# Substitutions in a nanobody against the copper chaperone PCu(A)C

The target is the copper chaperone PCu(A)C from Alphaproteobacteria.

Target sequence: MDYGNSQRRWLTMAIVLAWRAVSSRSAAAQDRLPVPLVVSGAWAQAVPPEARESKGFVIVRNTGTTMDRLVSAWSPDVETVRLRERDPVSATEFRPAAEGLPVPTDGTLTMEAEGPHLALNGLRQPLRSGDMIRVFLRFERAGEIAVELRGHDH

Starting nanobody, numbered sequentially rather than by an antibody scheme: QVQLQESGGGLVQPGGSLRLSCAASGFTVSSASMYWVRQAPEKGLEWVSTILSVQGSTYYKDSVKGRFTVSRDNAKNTLYLQMNSLKPEDAAQYYCATHDPSGFPYGYRGQGTQVTVSS

Predicted structure:
Amino acid sequence: MDYGNSQRRWLTMAIVLAWRAVSSRSAAAQDRLPVPLVVSGAWAQAVPPEARESKGFVIVRNTGTTMDRLVSAWSPDVETVRLRERDPVSATEFRPAAEGLPVPTDGTLTMEAEGPHLALNGLRQPLRSGDMIRVFLRFERAGEIAVELRGHDH
Amino acid sequence: QVQLQESGGGLVQPGGSLRLSCAASGFTVSSASMYWVRQAPEKGLEWVSTILSVQGSTYYKDSVKGRFTVSRDNAKNTLYLQMNSLKPEDAAQYYCATHDPSGFPYGYRGQGTQVTVSS
């Protein structure tokens, strides 16, 4: 885990160096903008051992004042991750989220089996209940955020 | 134009150490997420490590955690992979990588550098 230490160098010889583990978040906040996205509710559908596809879900809350957009995702544990959204013409079909998935200001992107979701294609290992898949979500403004999707039976 | 050039590979005994370097041009290494990937003969690309652009957080494949460390030197525009306690299964061609314009995380990578571990 990397901590910002630009402030520590000039304070080291003064022995009054105030850079503390507790204040590392405070120092980082002063030196750079905080990431206004909070990711939670991260899980994936457990599937039979021979299955090569599944769905993943996250909840992304935007506490900032500027809209963001989930533009892509990838995982070392699968061949591809695709963003899917409900087809506006056919209520029973999904389509690629070609423009990404918006995360409104002071709002939430909620993924669910019947709505926006991550299509996980080409599973490299079985995805059973309790197994974990690491996913990197790439946002237009926030950059990449790492999440772990826990397998669940649903 | 984005270019990546890996170096620092070689032959080591099991338990040995190597430090790989990745010189970047055409972009700033701190402005992009950077990855180390490797490829053993007749196998696909295997993810090894990530360093995120915004937070600088690092992530590792489970089998290398505690043995490998990714880092960057922004003044030299260079990414590093310190590999300690090397094992025969670590032998591979190692590449540094970043997103190409289509969003593929390994779309830009160099020629690679070979790591060989022999008893």

Every structure and outcome here comes from computing and comparing predicted interfaces, not from measurement.

Mutant 1. The F104R substitution seems to help predicted binding greatly. Neither Phe nor Arg at this CDR3 position keeps a consistent contact with the target, so although the binder shifts, the contacts do not explain the gain. This mutant becomes the parent sequence, the design on which further substitutions are made and judged.

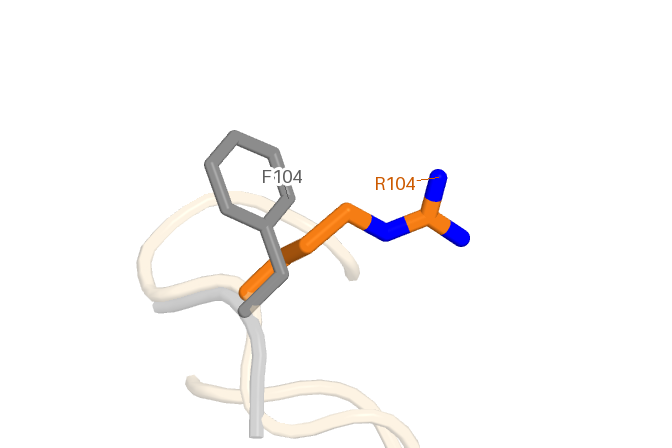
Close-up of F104R, with the old side chain gray and the new one orange; target residues, blue elsewhere, are too distant to be drawn. The close-ups each come from a single predicted structure, whose polar contacts are dashed; some don't hold up in repeat predictions, and the text doesn't count them.

Mutant 2. Given Y59D, predicted binding drops sharply. Tyr59 in CDR2 lies against the target's Phe136 and Ala146, whereas the Asp mutant cannot be placed reliably. A short, charged side chain is probably a poor cover for this nonpolar patch. Tyr59 stays.

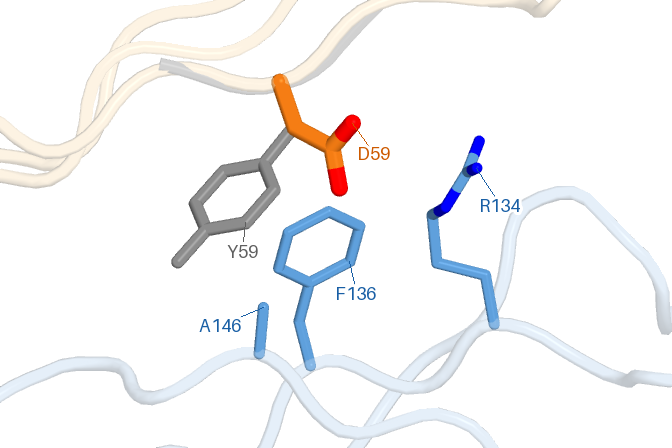
Y59D laid onto the parent's pose, with target residues Arg134, Phe136 and Ala146.

Mutant 3. With V54I, the binder is expected to bind about as strongly as before. Val54 in CDR2 only grazes the target's Val35 and Ala142. The larger Ile settles against Ala142 as the pose adjusts, apparently to little advantage, and the parent sequence is unchanged.

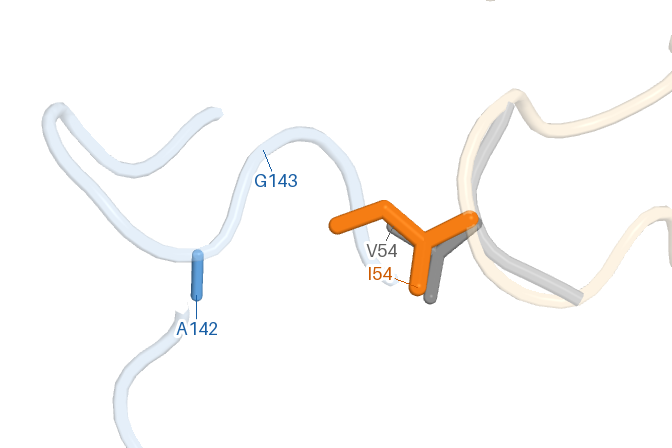
V54I, with the parent laid onto the new pose, beside target residues Ala142 and Gly143.

Mutant 4. As far as predicted binding goes, H99K is highly detrimental. His99 in CDR3 rests against the target's Arg138 and hydrogen-bonds to its Glu144. Lys could in principle pair with a glutamate, yet no reliable complex emerges, which suggests that the compact ring's shape and hydrogen-bond geometry matter. His99 is kept.

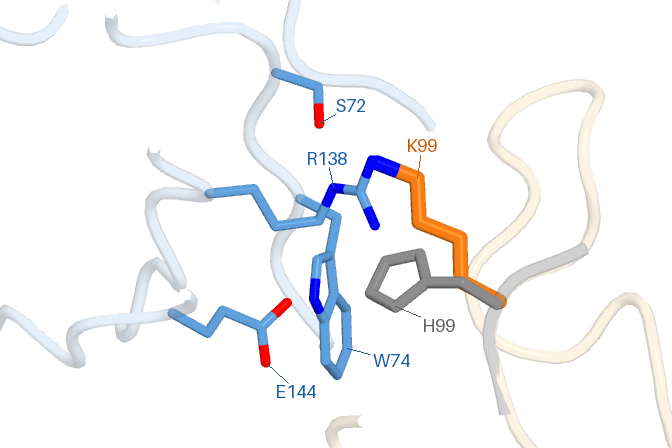
H99K laid onto the parent's pose, with target residues Ser72, Trp74, Arg138 and Glu144.

Mutant 5. The H99D substitution seems to hurt modelled binding badly, again leaving the pose uncertain. Asp might complement the target's Arg138, but it would put a negative charge where His hydrogen-bonds to Glu144. Neither charge appears to replace the imidazole ring, so the parent sequence stands.

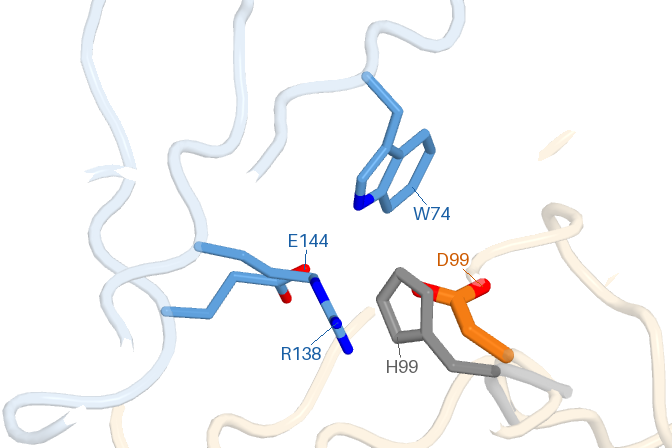
H99D laid onto the parent's pose, with target residues Trp74, Arg138 and Glu144.

Mutant 6. Given L52G, computed binding falls steeply. Leu52 in CDR2 sits against the target's Phe136 and Glu144, and the mutant has no dependable pose. Gly removes the side chain and loosens the backbone, either of which could account for the loss. Leu52 remains.

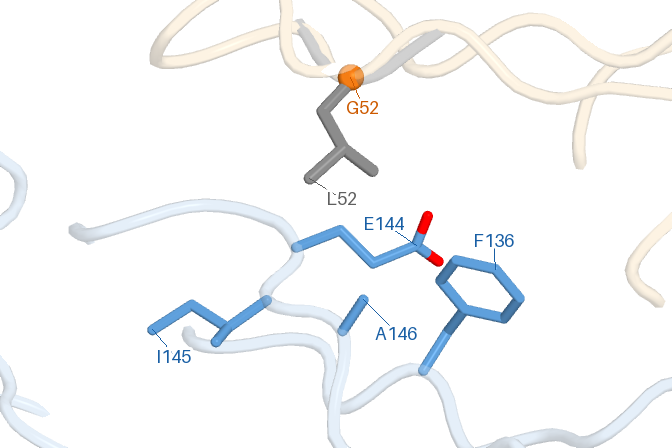
L52G laid onto the parent's pose, with target residues Phe136, Glu144, Ile145 and Ala146.

Mutant 7. If the binder carries P105L, it is predicted to bind far less strongly. Both Pro and Leu at this CDR3 position contact the target's Trp74. However, the pose moves, the binder's Tyr106 leaves Trp74, and its Trp47 leaves the target's Phe136. Proline's rigid ring may hold the loop in a shape that serves other residues. Pro105 is retained.

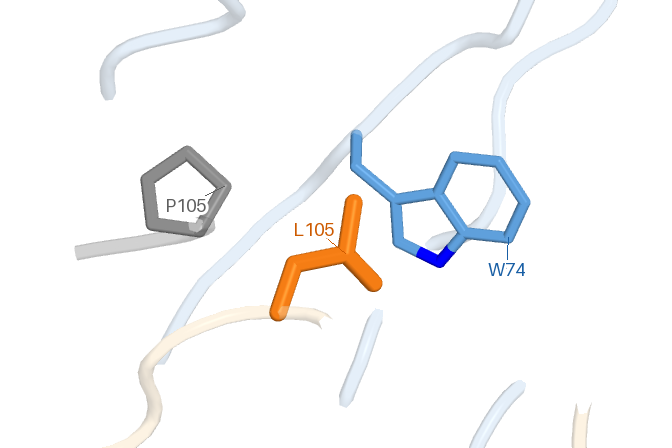
P105L beside the target's Trp74.

Mutant 8. For predicted binding, Y106F is beneficial. This CDR3 residue meets the target's Trp74 before and after, with a shift in pose. Phe keeps the aromatic ring and drops only the hydroxyl, so a less polar ring may suit the tryptophan surface better. Phe106 joins Arg104 in the parent sequence.

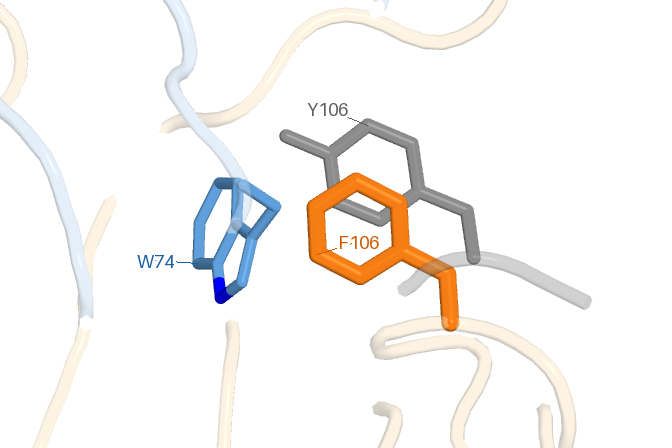
Y106F beside the target's Trp74.

Mutant 9. The V29F substitution seems to do essentially nothing to predicted binding. Neither residue at this CDR1 position has a lasting target contact. The binder shifts, and the target's Arg134 loses both its packing with framework Trp47 and its salt bridge with framework Asp62, at no evident net cost. The substitution is not adopted here.

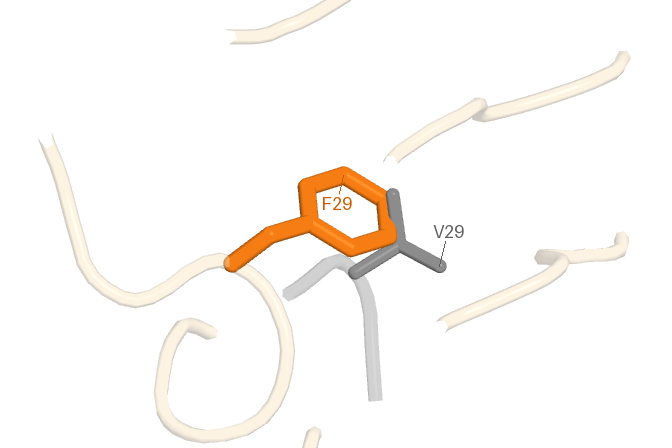
V29F, with no target residue near enough to be drawn.

Mutant 10. Given V54I, now alongside Phe106, modelled binding stays about level. The binder's Val54 leans on the target's Val35 in this parent, while Ile leans on Ala142 instead. Trading one small nonpolar contact for another looks like an even exchange, and the parent sequence is unchanged.

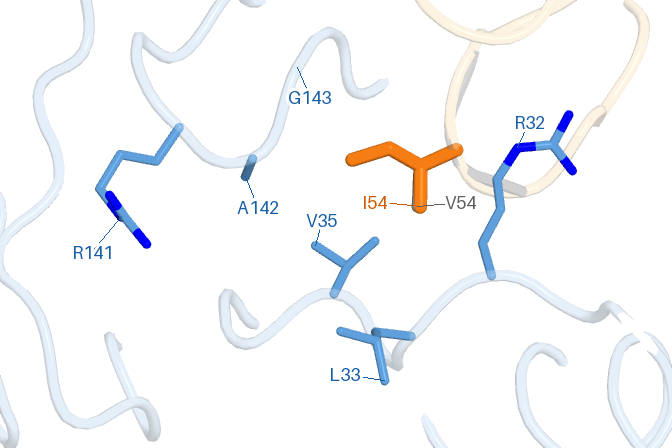
V54I, with the parent laid onto the new pose, near target residues including Val35 and Ala142.

Mutant 11. With P105L in the Phe106 background, the binder is expected to bind less strongly. Leu again preserves contact with the target's Trp74 while the pose moves. This is consistent with proline contributing loop shape as well as nonpolar surface. Pro105 stays.

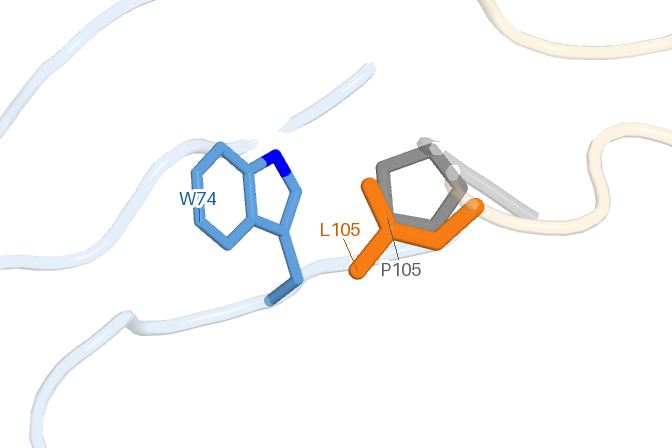
P105L, with the parent laid onto the new pose, beside the target's Trp74.

Mutant 12. As far as computed binding goes, L52P/P105G/F106V is severely detrimental. In the parent sequence, Leu52 covers the target's Phe136 and Glu144, while Pro105 and Phe106 meet its Trp74. The mutant cannot be positioned with confidence and is set aside. Lost packing and altered loop backbones are plausible causes, but no single substitution can be blamed.

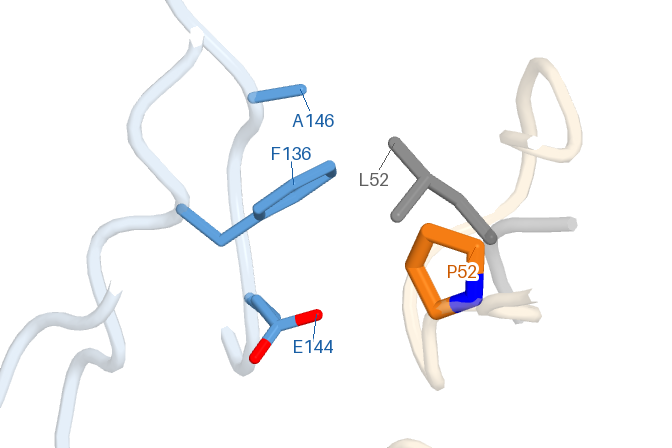
L52P with target residues Phe136, Glu144 and Ala146.

Mutant 13. The F106M substitution seems to hurt predicted binding. Met still reaches the target's Trp74, in a shifted pose, but a flexible chain probably matches the flat indole less well than a rigid aromatic ring does. The parent sequence keeps Phe106.

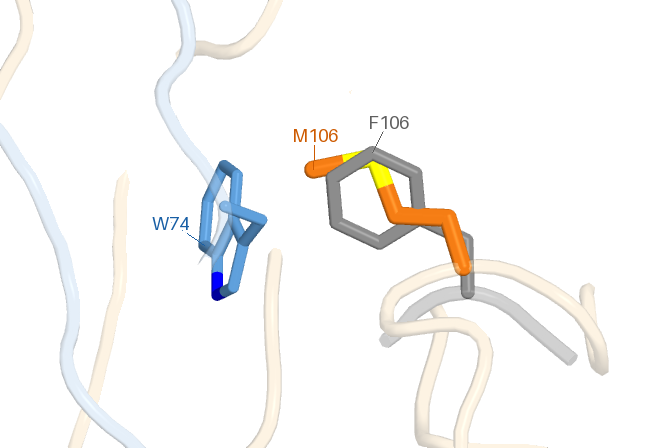
F106M beside the target's Trp74.

Mutant 14. Given V29F/V54I/G56N, predicted binding rises. Binder positions 29 in CDR1 and 56 in CDR2 have no consistent target contact before or after. Position 54 gives up packing against the target's Val35 and only brushes Arg32, Ala142 and Gly143. The pose shifts, and framework Trp47 loses the target's Phe136. These contacts do not explain the gain. V29F and V54I were each neutral alone, but G56N has no separate test, so credit goes to the combination. All three enter the parent sequence.

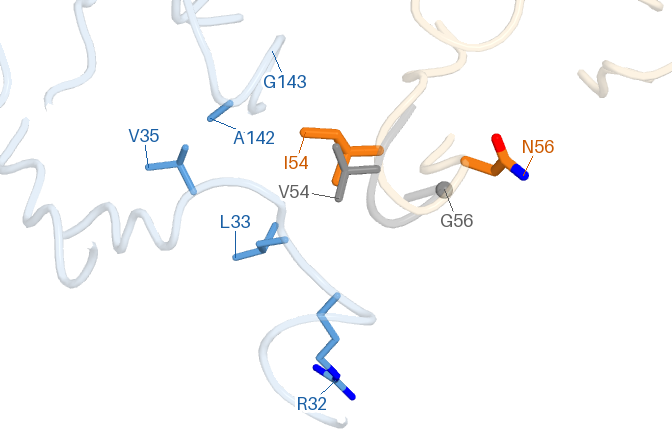
V54I and G56N with target residues Arg32, Leu33, Val35, Ala142 and Gly143.

Mutant 15. If the binder carries Y35N/T50F/H99E, it is predicted to bind much less strongly, and no trustworthy pose emerges. In the parent, Tyr35 in CDR1, Thr50 in CDR2 and His99 lie against the target's Trp74, Phe136 and Arg138, respectively. Tyr35 and His99 also hydrogen-bond to its Glu144. Disrupted hydrogen bonds, crowding by Phe50 and repulsion between glutamates could all contribute. The mutant is dropped.

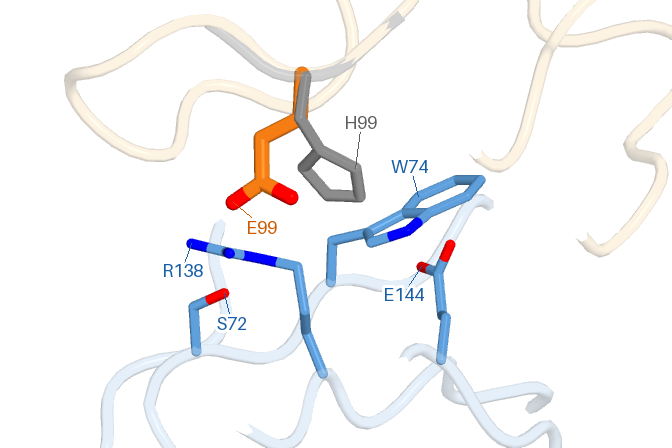
H99E laid onto the parent's pose, with target residues Ser72, Trp74, Arg138 and Glu144.

Mutant 16. For modelled binding, Y35V/P105F/F106I is detrimental. The binder adopts a different pose, in which Phe105 spreads over the target's Trp74, Ser75, Pro76 and Phe136 and forms a backbone-to-backbone hydrogen bond with Glu79. Meanwhile, the binder's Val35 lacks the tyrosine's contacts with Trp74 and Glu144, and its Ile106 leaves Trp74 and just skims the target's Arg124. The new contacts apparently do not repay these losses, and the parent sequence stands.

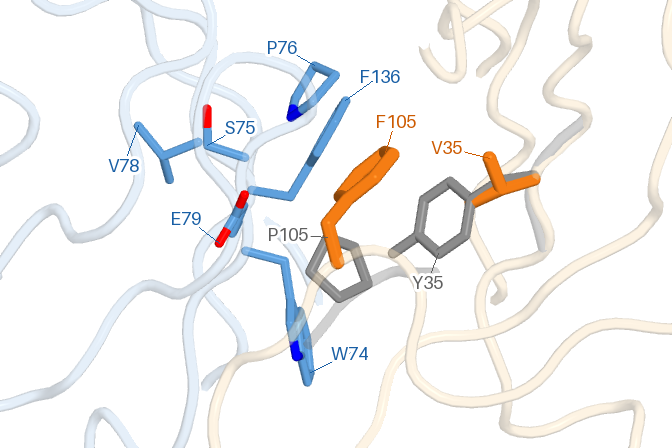
P105F and Y35V, with the parent laid onto the new pose, near target residues including Trp74, Pro76, Glu79 and Phe136.

Mutant 17. The Y35S/Y59M/P105L combination seems to hurt predicted binding greatly. The binder's Ser35 hardly reaches the target's Trp74 and makes no hydrogen bond to Glu144. Met59 keeps the target's Phe136 but exchanges Ala146 for Arg134 and Glu148, while Leu105 stays on Trp74. As the pose shifts, the binder's His99 moves its packing from Arg138 to Trp74. P105L was already unfavorable alone, and losing both tyrosines may add to the damage. None is carried forward.

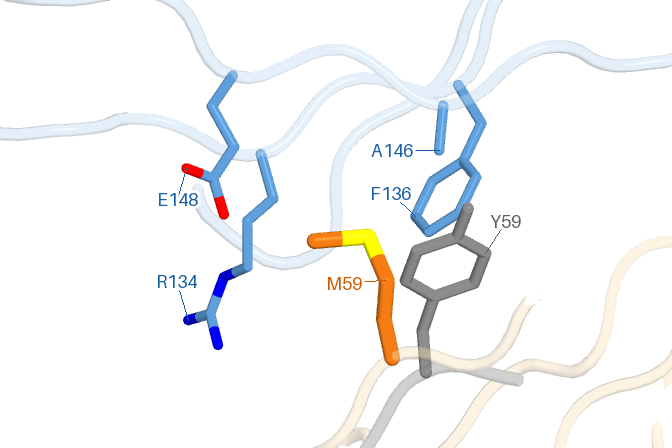
Y59M with target residues Arg134, Phe136, Ala146 and Glu148.

The best design overall carries V29F/V54I/G56N/F104R/Y106F. It has a confidently modelled interface and is predicted to bind far better than the starting nanobody.

Final sequence: QVQLQESGGGLVQPGGSLRLSCAASGFTFSSASMYWVRQAPEKGLEWVSTILSIQNSTYYKDSVKGRFTVSRDNAKNTLYLQMNSLKPEDAAQYYCATHDPSGRPFGYRGQGTQVTVSS

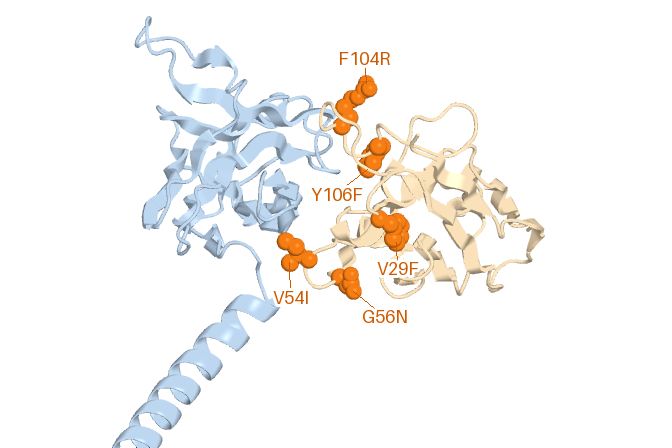
The whole final complex, with the target pale blue, the binder pale orange and the side chains that differ from the start as orange spheres.

The predictions favor a binder that covers the target's Trp74 and Phe136 with nonpolar surface while offering hydrogen bonds to its Glu144. The binder's Tyr35, Trp47, Pro105 and Phe106 gather around Trp74, and its Thr50, Leu52 and Tyr59 cover Phe136. Its Ser33, Tyr35 and His99 hydrogen-bond to Glu144. The framework also engages the target's Arg134, through Trp47 packing, the Tyr60 backbone and an Asp62 salt bridge.

Among the side chains compared, the predictions prefer Leu at binder position 52, Tyr at 59, His at 99, Pro at 105, and Phe over Tyr or Met at 106, while position 54 accepts Val or Ile. They also favor Arg104 and the Phe29/Ile54/Asn56 combination, for reasons that direct contacts do not reveal. They argue against Asp at 59, Lys or Asp at 99, Gly at 52 and Leu at 105. Every mutant with a smaller residue at binder position 35 also fares worse, though always alongside other substitutions, so keeping Tyr35 is the cautious choice.